Sequence variants of a nanobody against a Photobacterium HTH psq-type domain-containing protein

The starting design is a nanobody (VHH) modelled with all three CDR loops against a mostly helical surface of an HTH psq-type domain-containing protein from Photobacterium. All structures and effects described here come from computational prediction, not measurement.

Target: MTREQFKVISERIFKSQNQRTAVEAVVFEGLSSYEAEKRYGVPKGTLSRNVRKYKNEVDYITTVTQA

Starting design: QVQLQESGGGLVQAGGSLRLSCAASGRTDSINPMGWYRQAPGKEREFVATINWSGLPYYADSVKGRFTISRDNAKNTVYLQMNSLKPEDTAVYYCAAVALGHLPGNGRRREDVAYWGQGTQVTVSS

Folding the sequences together gives this model.
Amino acid sequence: MTREQFKVISERIFKSQNQRTAVEAVVFEGLSSYEAEKRYGVPKGTLSRNVRKYKNEVDYITTVTQA
Amino acid sequence: QVQLQESGGGLVQAGGSLRLSCAASGRTDSINPMGWYRQAPGKEREFVATINWSGLPYYADSVKGRFTISRDNAKNTVYLQMNSLKPEDTAVYYCAAVALGHLPGNGRRREDVAYWGQGTQVTVSS
């Protein structure tokens, strides 16, 4: 996924800007969820869940577009 | 950043079965999908199978119906169950992973792959 595609998806599925920024760091900068949670001040344990939510959304879009 | 460790290779008679495992470690949150490639002597590394985080598989035509890819997300591990093995399946099998922010791709082309394992030998005797 490109950064433009990430912006569209993340704005739909995440309400918190801090969560969007933290997920972006995992996706495009290769940070672990642990590192990104610390850097962007998101609650412990929430970022791993949100990264999984993003992966599921990408998988769904991929499945629909390849059907 | 991501290490991939294969296991389960070996020698098996034609018609037999073998199960490969690949455990991912490191920054595993930043990868999707994972899969398998293989390289026979004197040939280019070729796609075998891929599986996304949600468990949707895709197979090369040469292995459809014989091979099954699966994953255990809690263990960051993917598996390749290889049934009805043929001598032409003899190759080094490589685990492969795609970085989420790497080039757009679904892991079905070698250029999509950001991380490779060291490989495990599968030998199918006639």

Residues are numbered sequentially, not by an antibody scheme. In CDR1, R27 forms a salt bridge with target E35, and D29 hydrogen-bonds to target S33. Binder N32 and the CDR2 residues N52, W53 and S54 gather around target D59, while CDR3 meets target V27 through L100 and G101. Each trial mutates the parent, meaning the best nanobody so far, and is compared with it.

Trial 1 combines R27→T, S54→N and N106→L. In the parent, R27 pairs with target E35, S54 hydrogen-bonds to target N56 and D59, and N106 grazes target Q66. The variant is predicted to bind worse and cannot be placed reliably. Threonine cannot replace arginine's salt bridge, which may contribute, but the mutations are not separated.

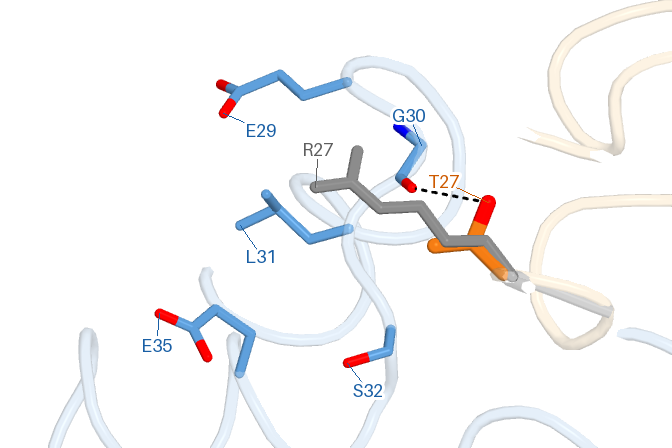
R27→T near target G30, L31 and E35, with the old side chain gray, the new one orange and target residues blue. In every panel, a dashed line is a polar contact in that particular model; the description keeps to bonds found in a majority of the models.

Trial 2 makes D29→P, S30→A and I31→V in CDR1. D29 bonds to target S33, S30 rests on target V26 and G30, and the backbones of D29 and I31 bond to target K55. Predicted binding is worse, with no dependable pose. Proline removes a polar side chain and constrains the backbone, so it may disturb this loop.

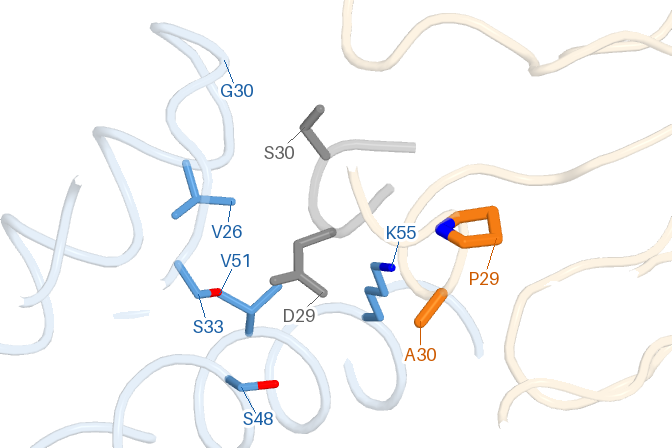
D29→P and S30→A, laid onto the parent's pose, near target V26, G30, S33 and K55.

Trial 3 introduces N32→Q, N52→G and R110→V. Both asparagines contact target D59, whereas R110 has no steady partner. This variant is also predicted to bind worse, and its placement is uncertain. Lengthening one side chain and removing the other plausibly spoils the fit around D59.

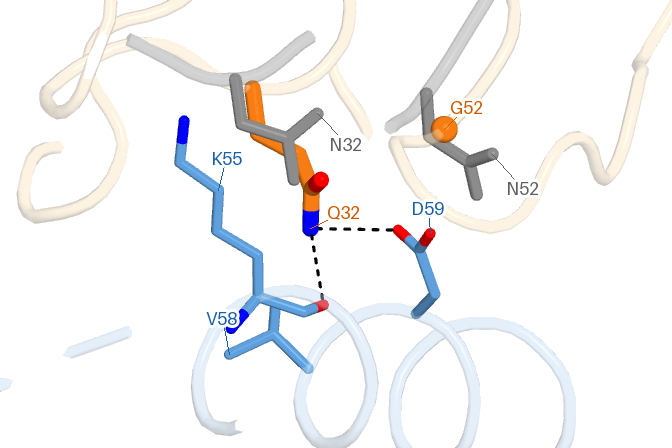
N32→Q and N52→G beside target K55, V58 and D59.

Trial 4 tests D29→W alone, replacing the side chain that bonds to target S33. The nanobody is predicted to bind worse. No reliable pose emerges, but a bulky indole probably suits this polar site less than a short carboxylate does.

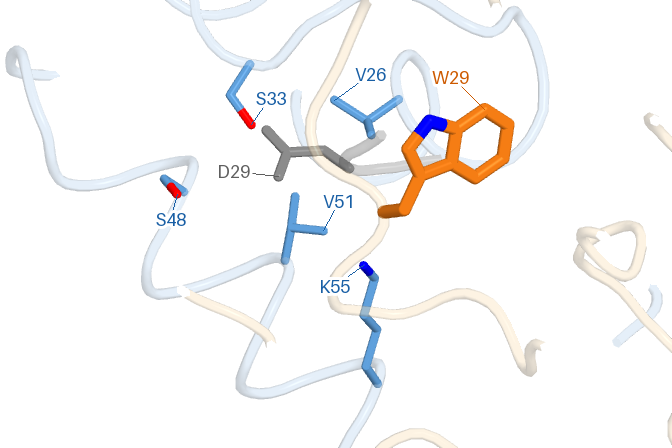
D29→W, laid onto the parent's pose, near target S33, V51 and K55.

Trial 5 makes G101→R in CDR3, where glycine shares a backbone hydrogen bond with target V27. The variant is predicted to bind better and becomes the parent. R101 lies against target V27 and F28, and its backbone now bonds to target M1. Binder L103 also gains contacts with target M1 and V58. Arginine's long stem likely covers nonpolar surface while its charged tip stays in water.

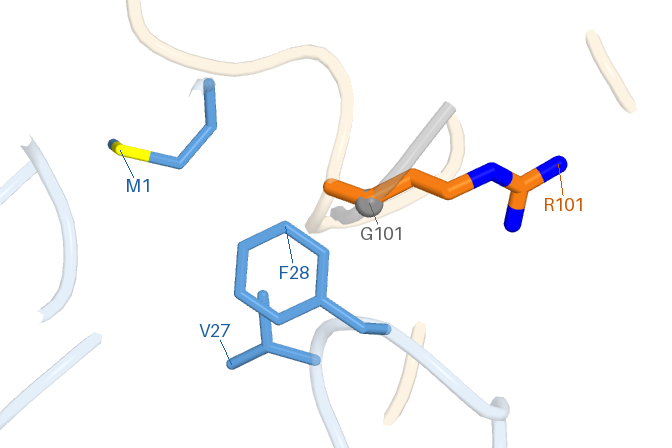
G101→R beside target M1, V27 and F28.

Trial 6 combines T28→V, L103→F and G105→Q. T28 and G105 only brush target K55 and T62, respectively, while L103 contacts target M1 and V58. Binding is predicted to be better, and all three are carried forward. F103 sits against target M1, V58 and I61, Q105 reaches V58, and V28 remains peripheral. Wider coverage of this nonpolar patch could explain the gain, though no single mutation can be credited.

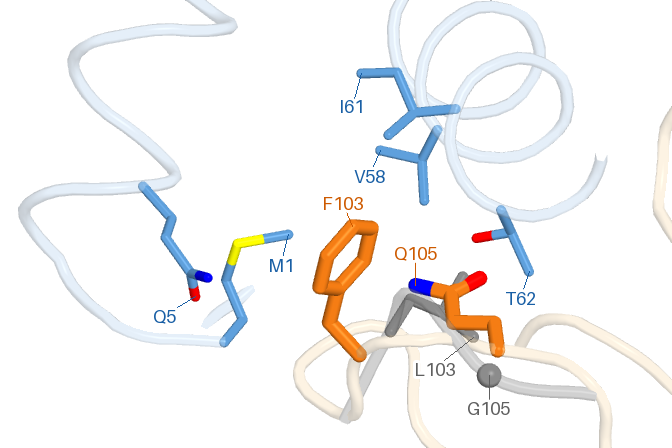
L103→F and G105→Q near target M1, V58, I61 and T62.

Trial 7 makes L56→R at a CDR2 position that leans on target T63. The variant is predicted to bind about equally well, so the parent stays. Arginine keeps the T63 contact while some CDR3 contacts shift, suggesting that either side chain supplies enough packing here.

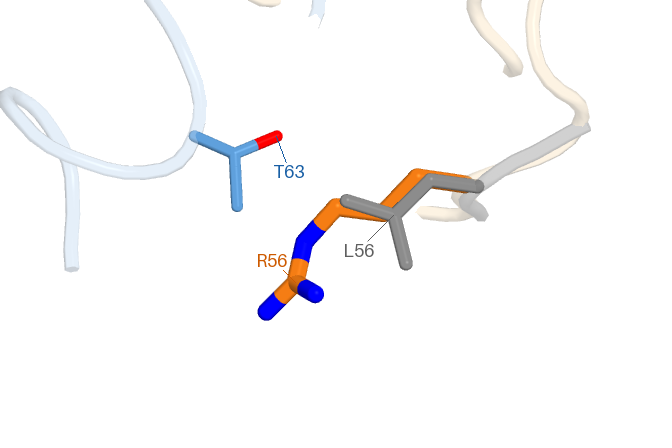
L56→R beside target T63.

Trial 8 joins L56→R with Q105→G and R110→V. L56 touches target T63, Q105 touches target V58, and R110 has no lasting contact. Predicted to bind better, this variant becomes the parent. R56 still meets T63, the restored G105 skims target T62 and Q66, and V110 finds no steady partner. Since L56→R alone makes little difference, the gain probably involves the other mutations, but the contacts do not explain it.

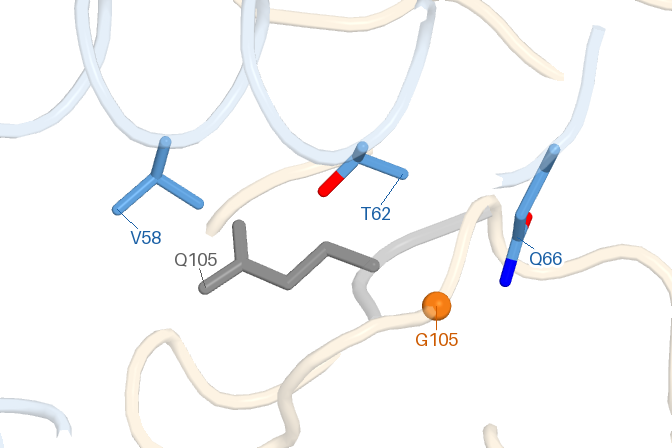
Q105→G near target V58, T62 and Q66.

Trial 9 makes W53→E. The tryptophan lies against target R52 and K55, and its backbone bonds to target D59. The mutant is predicted to bind worse, even though E53 forms salt bridges with both basic residues. The backbone bond is lost, as is some CDR3 packing. Exposed charge pairs probably repay less than a broad ring lying along these long side chains.

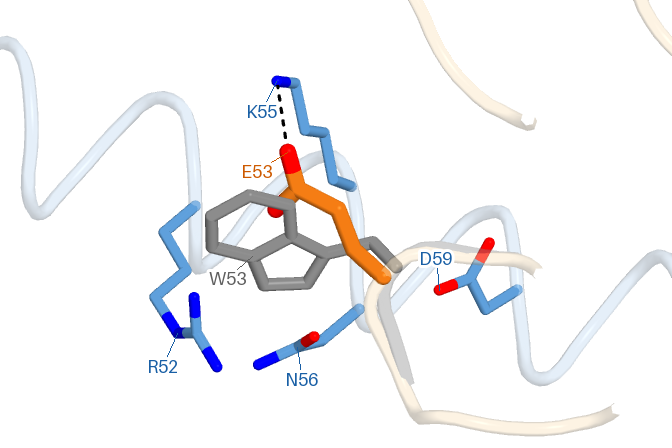
W53→E near target R52, K55 and D59.

Trial 10 brings together R27→I, I31→Q and Y58→Q. R27 contacts target G30, L31 and E35, the I31 backbone bonds to target K55, and Y58 scarcely reaches target T63. Predicted binding is far worse, with no trustworthy pose. As in trial 1, losing the E35 salt bridge is a plausible but unisolated cause.

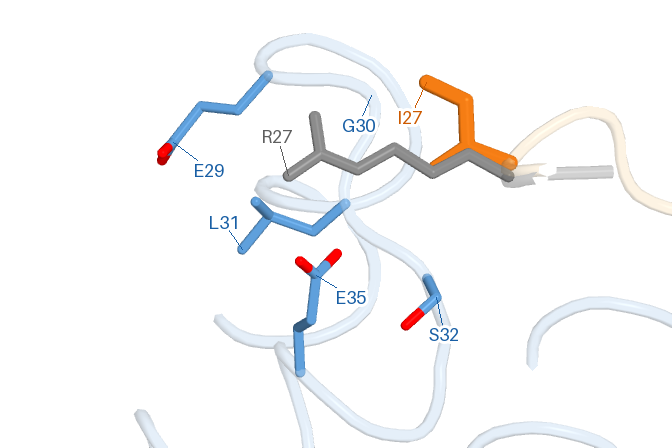
R27→I, laid onto the parent's pose, near target G30, L31 and E35.

Trial 11 makes N52→A, S54→A and F103→G. N52 and S54 engage target D59, and F103 covers target M1, I9, V58 and I61. The variant is predicted to bind far worse. It adopts a different pose, with A54 on target V27 and F28 and the G103 backbone bonded to target S32. Together, the truncations may remove too much of what sets the original orientation.

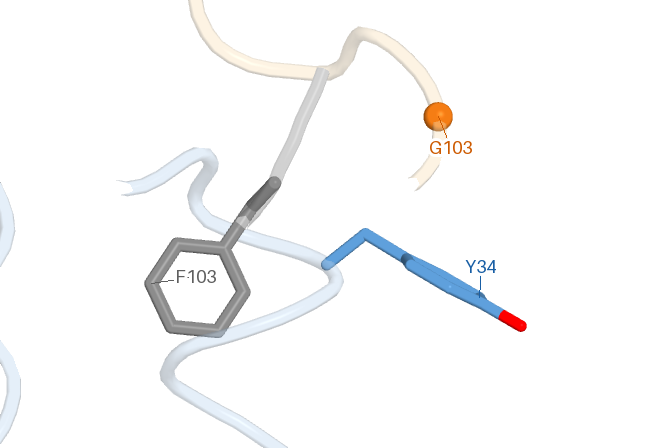
F103→G near target Y34, with the parent laid onto the variant's pose.

Trial 12 combines D29→E, L100→Y and R101→K. D29 bonds to target S33, L100 rests on target V27, Y54 and K55, and R101 contacts target M1 and V27. Far worse binding is predicted. E29 trades S33 for a salt bridge with K55, Y100 adds target V58, and K101 touches target F28 in place of M1 and V27. Binder R27 also loses target E35, so the longer acid may displace CDR1, although any of the three could contribute.

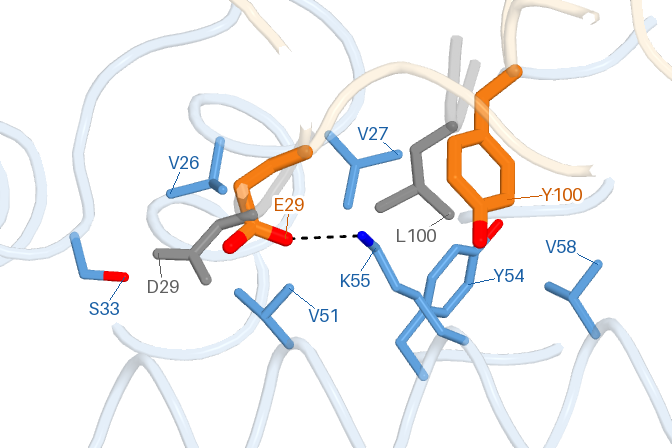
L100→Y and D29→E near target V27, S33, Y54, K55 and V58.

Trial 13 tests R101→L alone, at the residue that contacts target M1 and V27. The nanobody is predicted to bind far worse and has no reliable placement. Hydrophobicity alone seems insufficient: the shorter, branched leucine may fit poorly where a flexible chain with a charged end is accommodated.

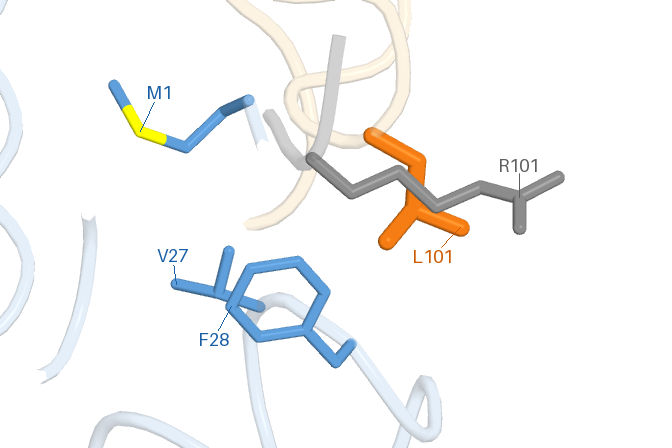
R101→L beside target M1, V27 and F28.

Trial 14 makes D29→H. The aspartate bonds to both the side chain and backbone of target S33, and its own backbone bonds to target K55. The change is predicted to make binding far worse. Histidine keeps none of these bonds and makes only glancing contacts. With the proline, tryptophan and glutamate variants, this suggests a site matched to aspartate's length and hydrogen-bond geometry.

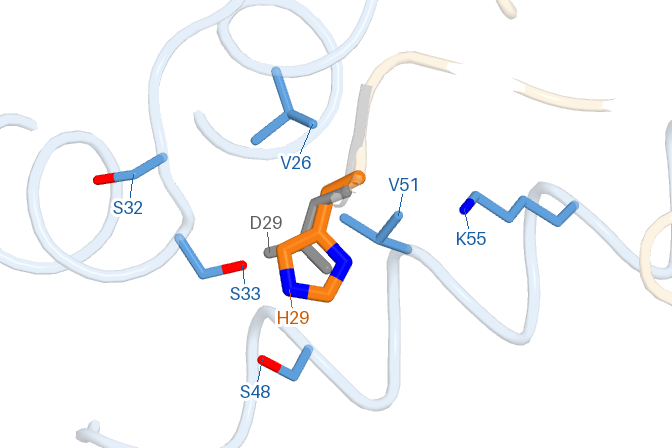
D29→H near target V26, S33, V51 and K55.

Trial 15 introduces N52→G, R101→L and F103→L. N52 rests on target D59, R101 on target V27, and F103 on the patch around target V58. This combination is predicted to bind far worse, and its pose is unresolved. Given trial 13, R101→L could account for the loss by itself.

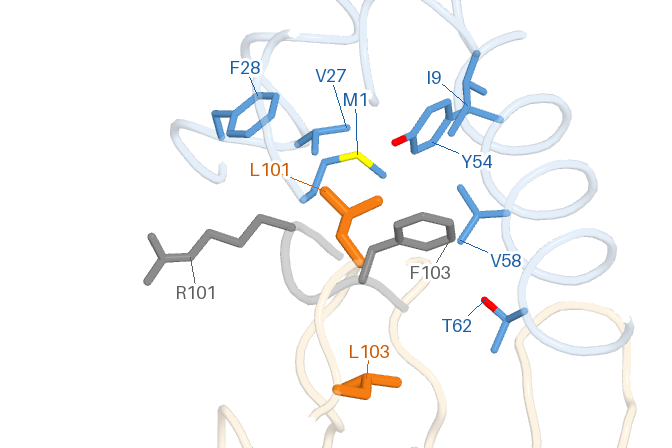
R101→L and F103→L, laid onto the parent's pose, near target M1, V27, F28 and V58.

Trial 16 tests F103→G alone, removing the ring that contacts target M1, I9, V58 and I61. The variant is predicted to bind better and is kept. G103 makes little contact, but R101 gains a backbone bond to target V27 and packing against target F28, and binder H102 bonds to the backbone of target M1. Glycine may let CDR3 settle into better backbone pairing. The loss in trial 11 therefore probably depends on N52→A or S54→A.

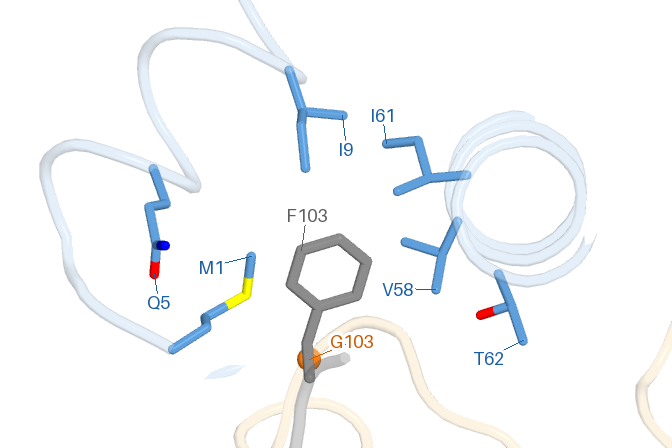
F103→G near target M1, I9, V58 and I61.

The trial 16 variant is the best overall and is predicted to bind far better than the start, with a confidently modelled interface. Relative to the start, it carries T28→V, L56→R, G101→R, L103→G and R110→V.

Final design: QVQLQESGGGLVQAGGSLRLSCAASGRVDSINPMGWYRQAPGKEREFVATINWSGRPYYADSVKGRFTISRDNAKNTVYLQMNSLKPEDTAVYYCAAVALRHGPGNGRRVEDVAYWGQGTQVTVSS

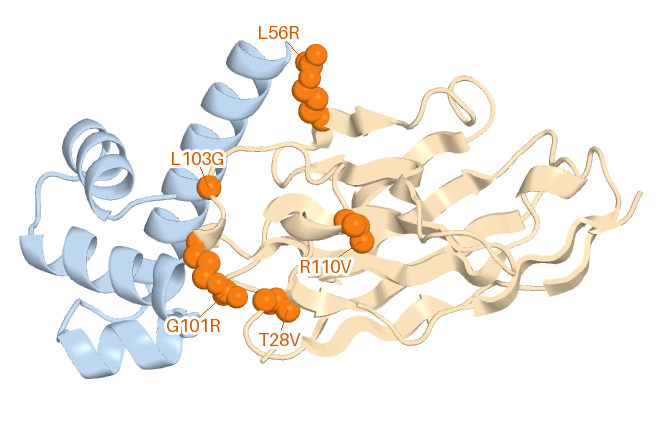
The final complex, with the target pale blue, the binder pale orange and side chains that differ from the start as orange spheres.

Against this target, the predictions favor a binder that keeps aspartate at 29 for target S33, tryptophan at 53 across target R52 and K55, and arginine at 101 over target V27 and F28. Single mutations support each choice. They also favor arginine at 27 for target E35 and small polar side chains at 32, 52 and 54 around target D59, although that evidence comes only from combined mutations. Position 56 accepts leucine or arginine. At 103, glycine is preferred to phenylalanine, with the neighboring backbone bonding to target M1 and V27 and binder P104 covering target V58 and I61. The predictions argue against bulky rings at 29, leucine at 101, and exchanging the aromatic packing at 53 for salt bridges.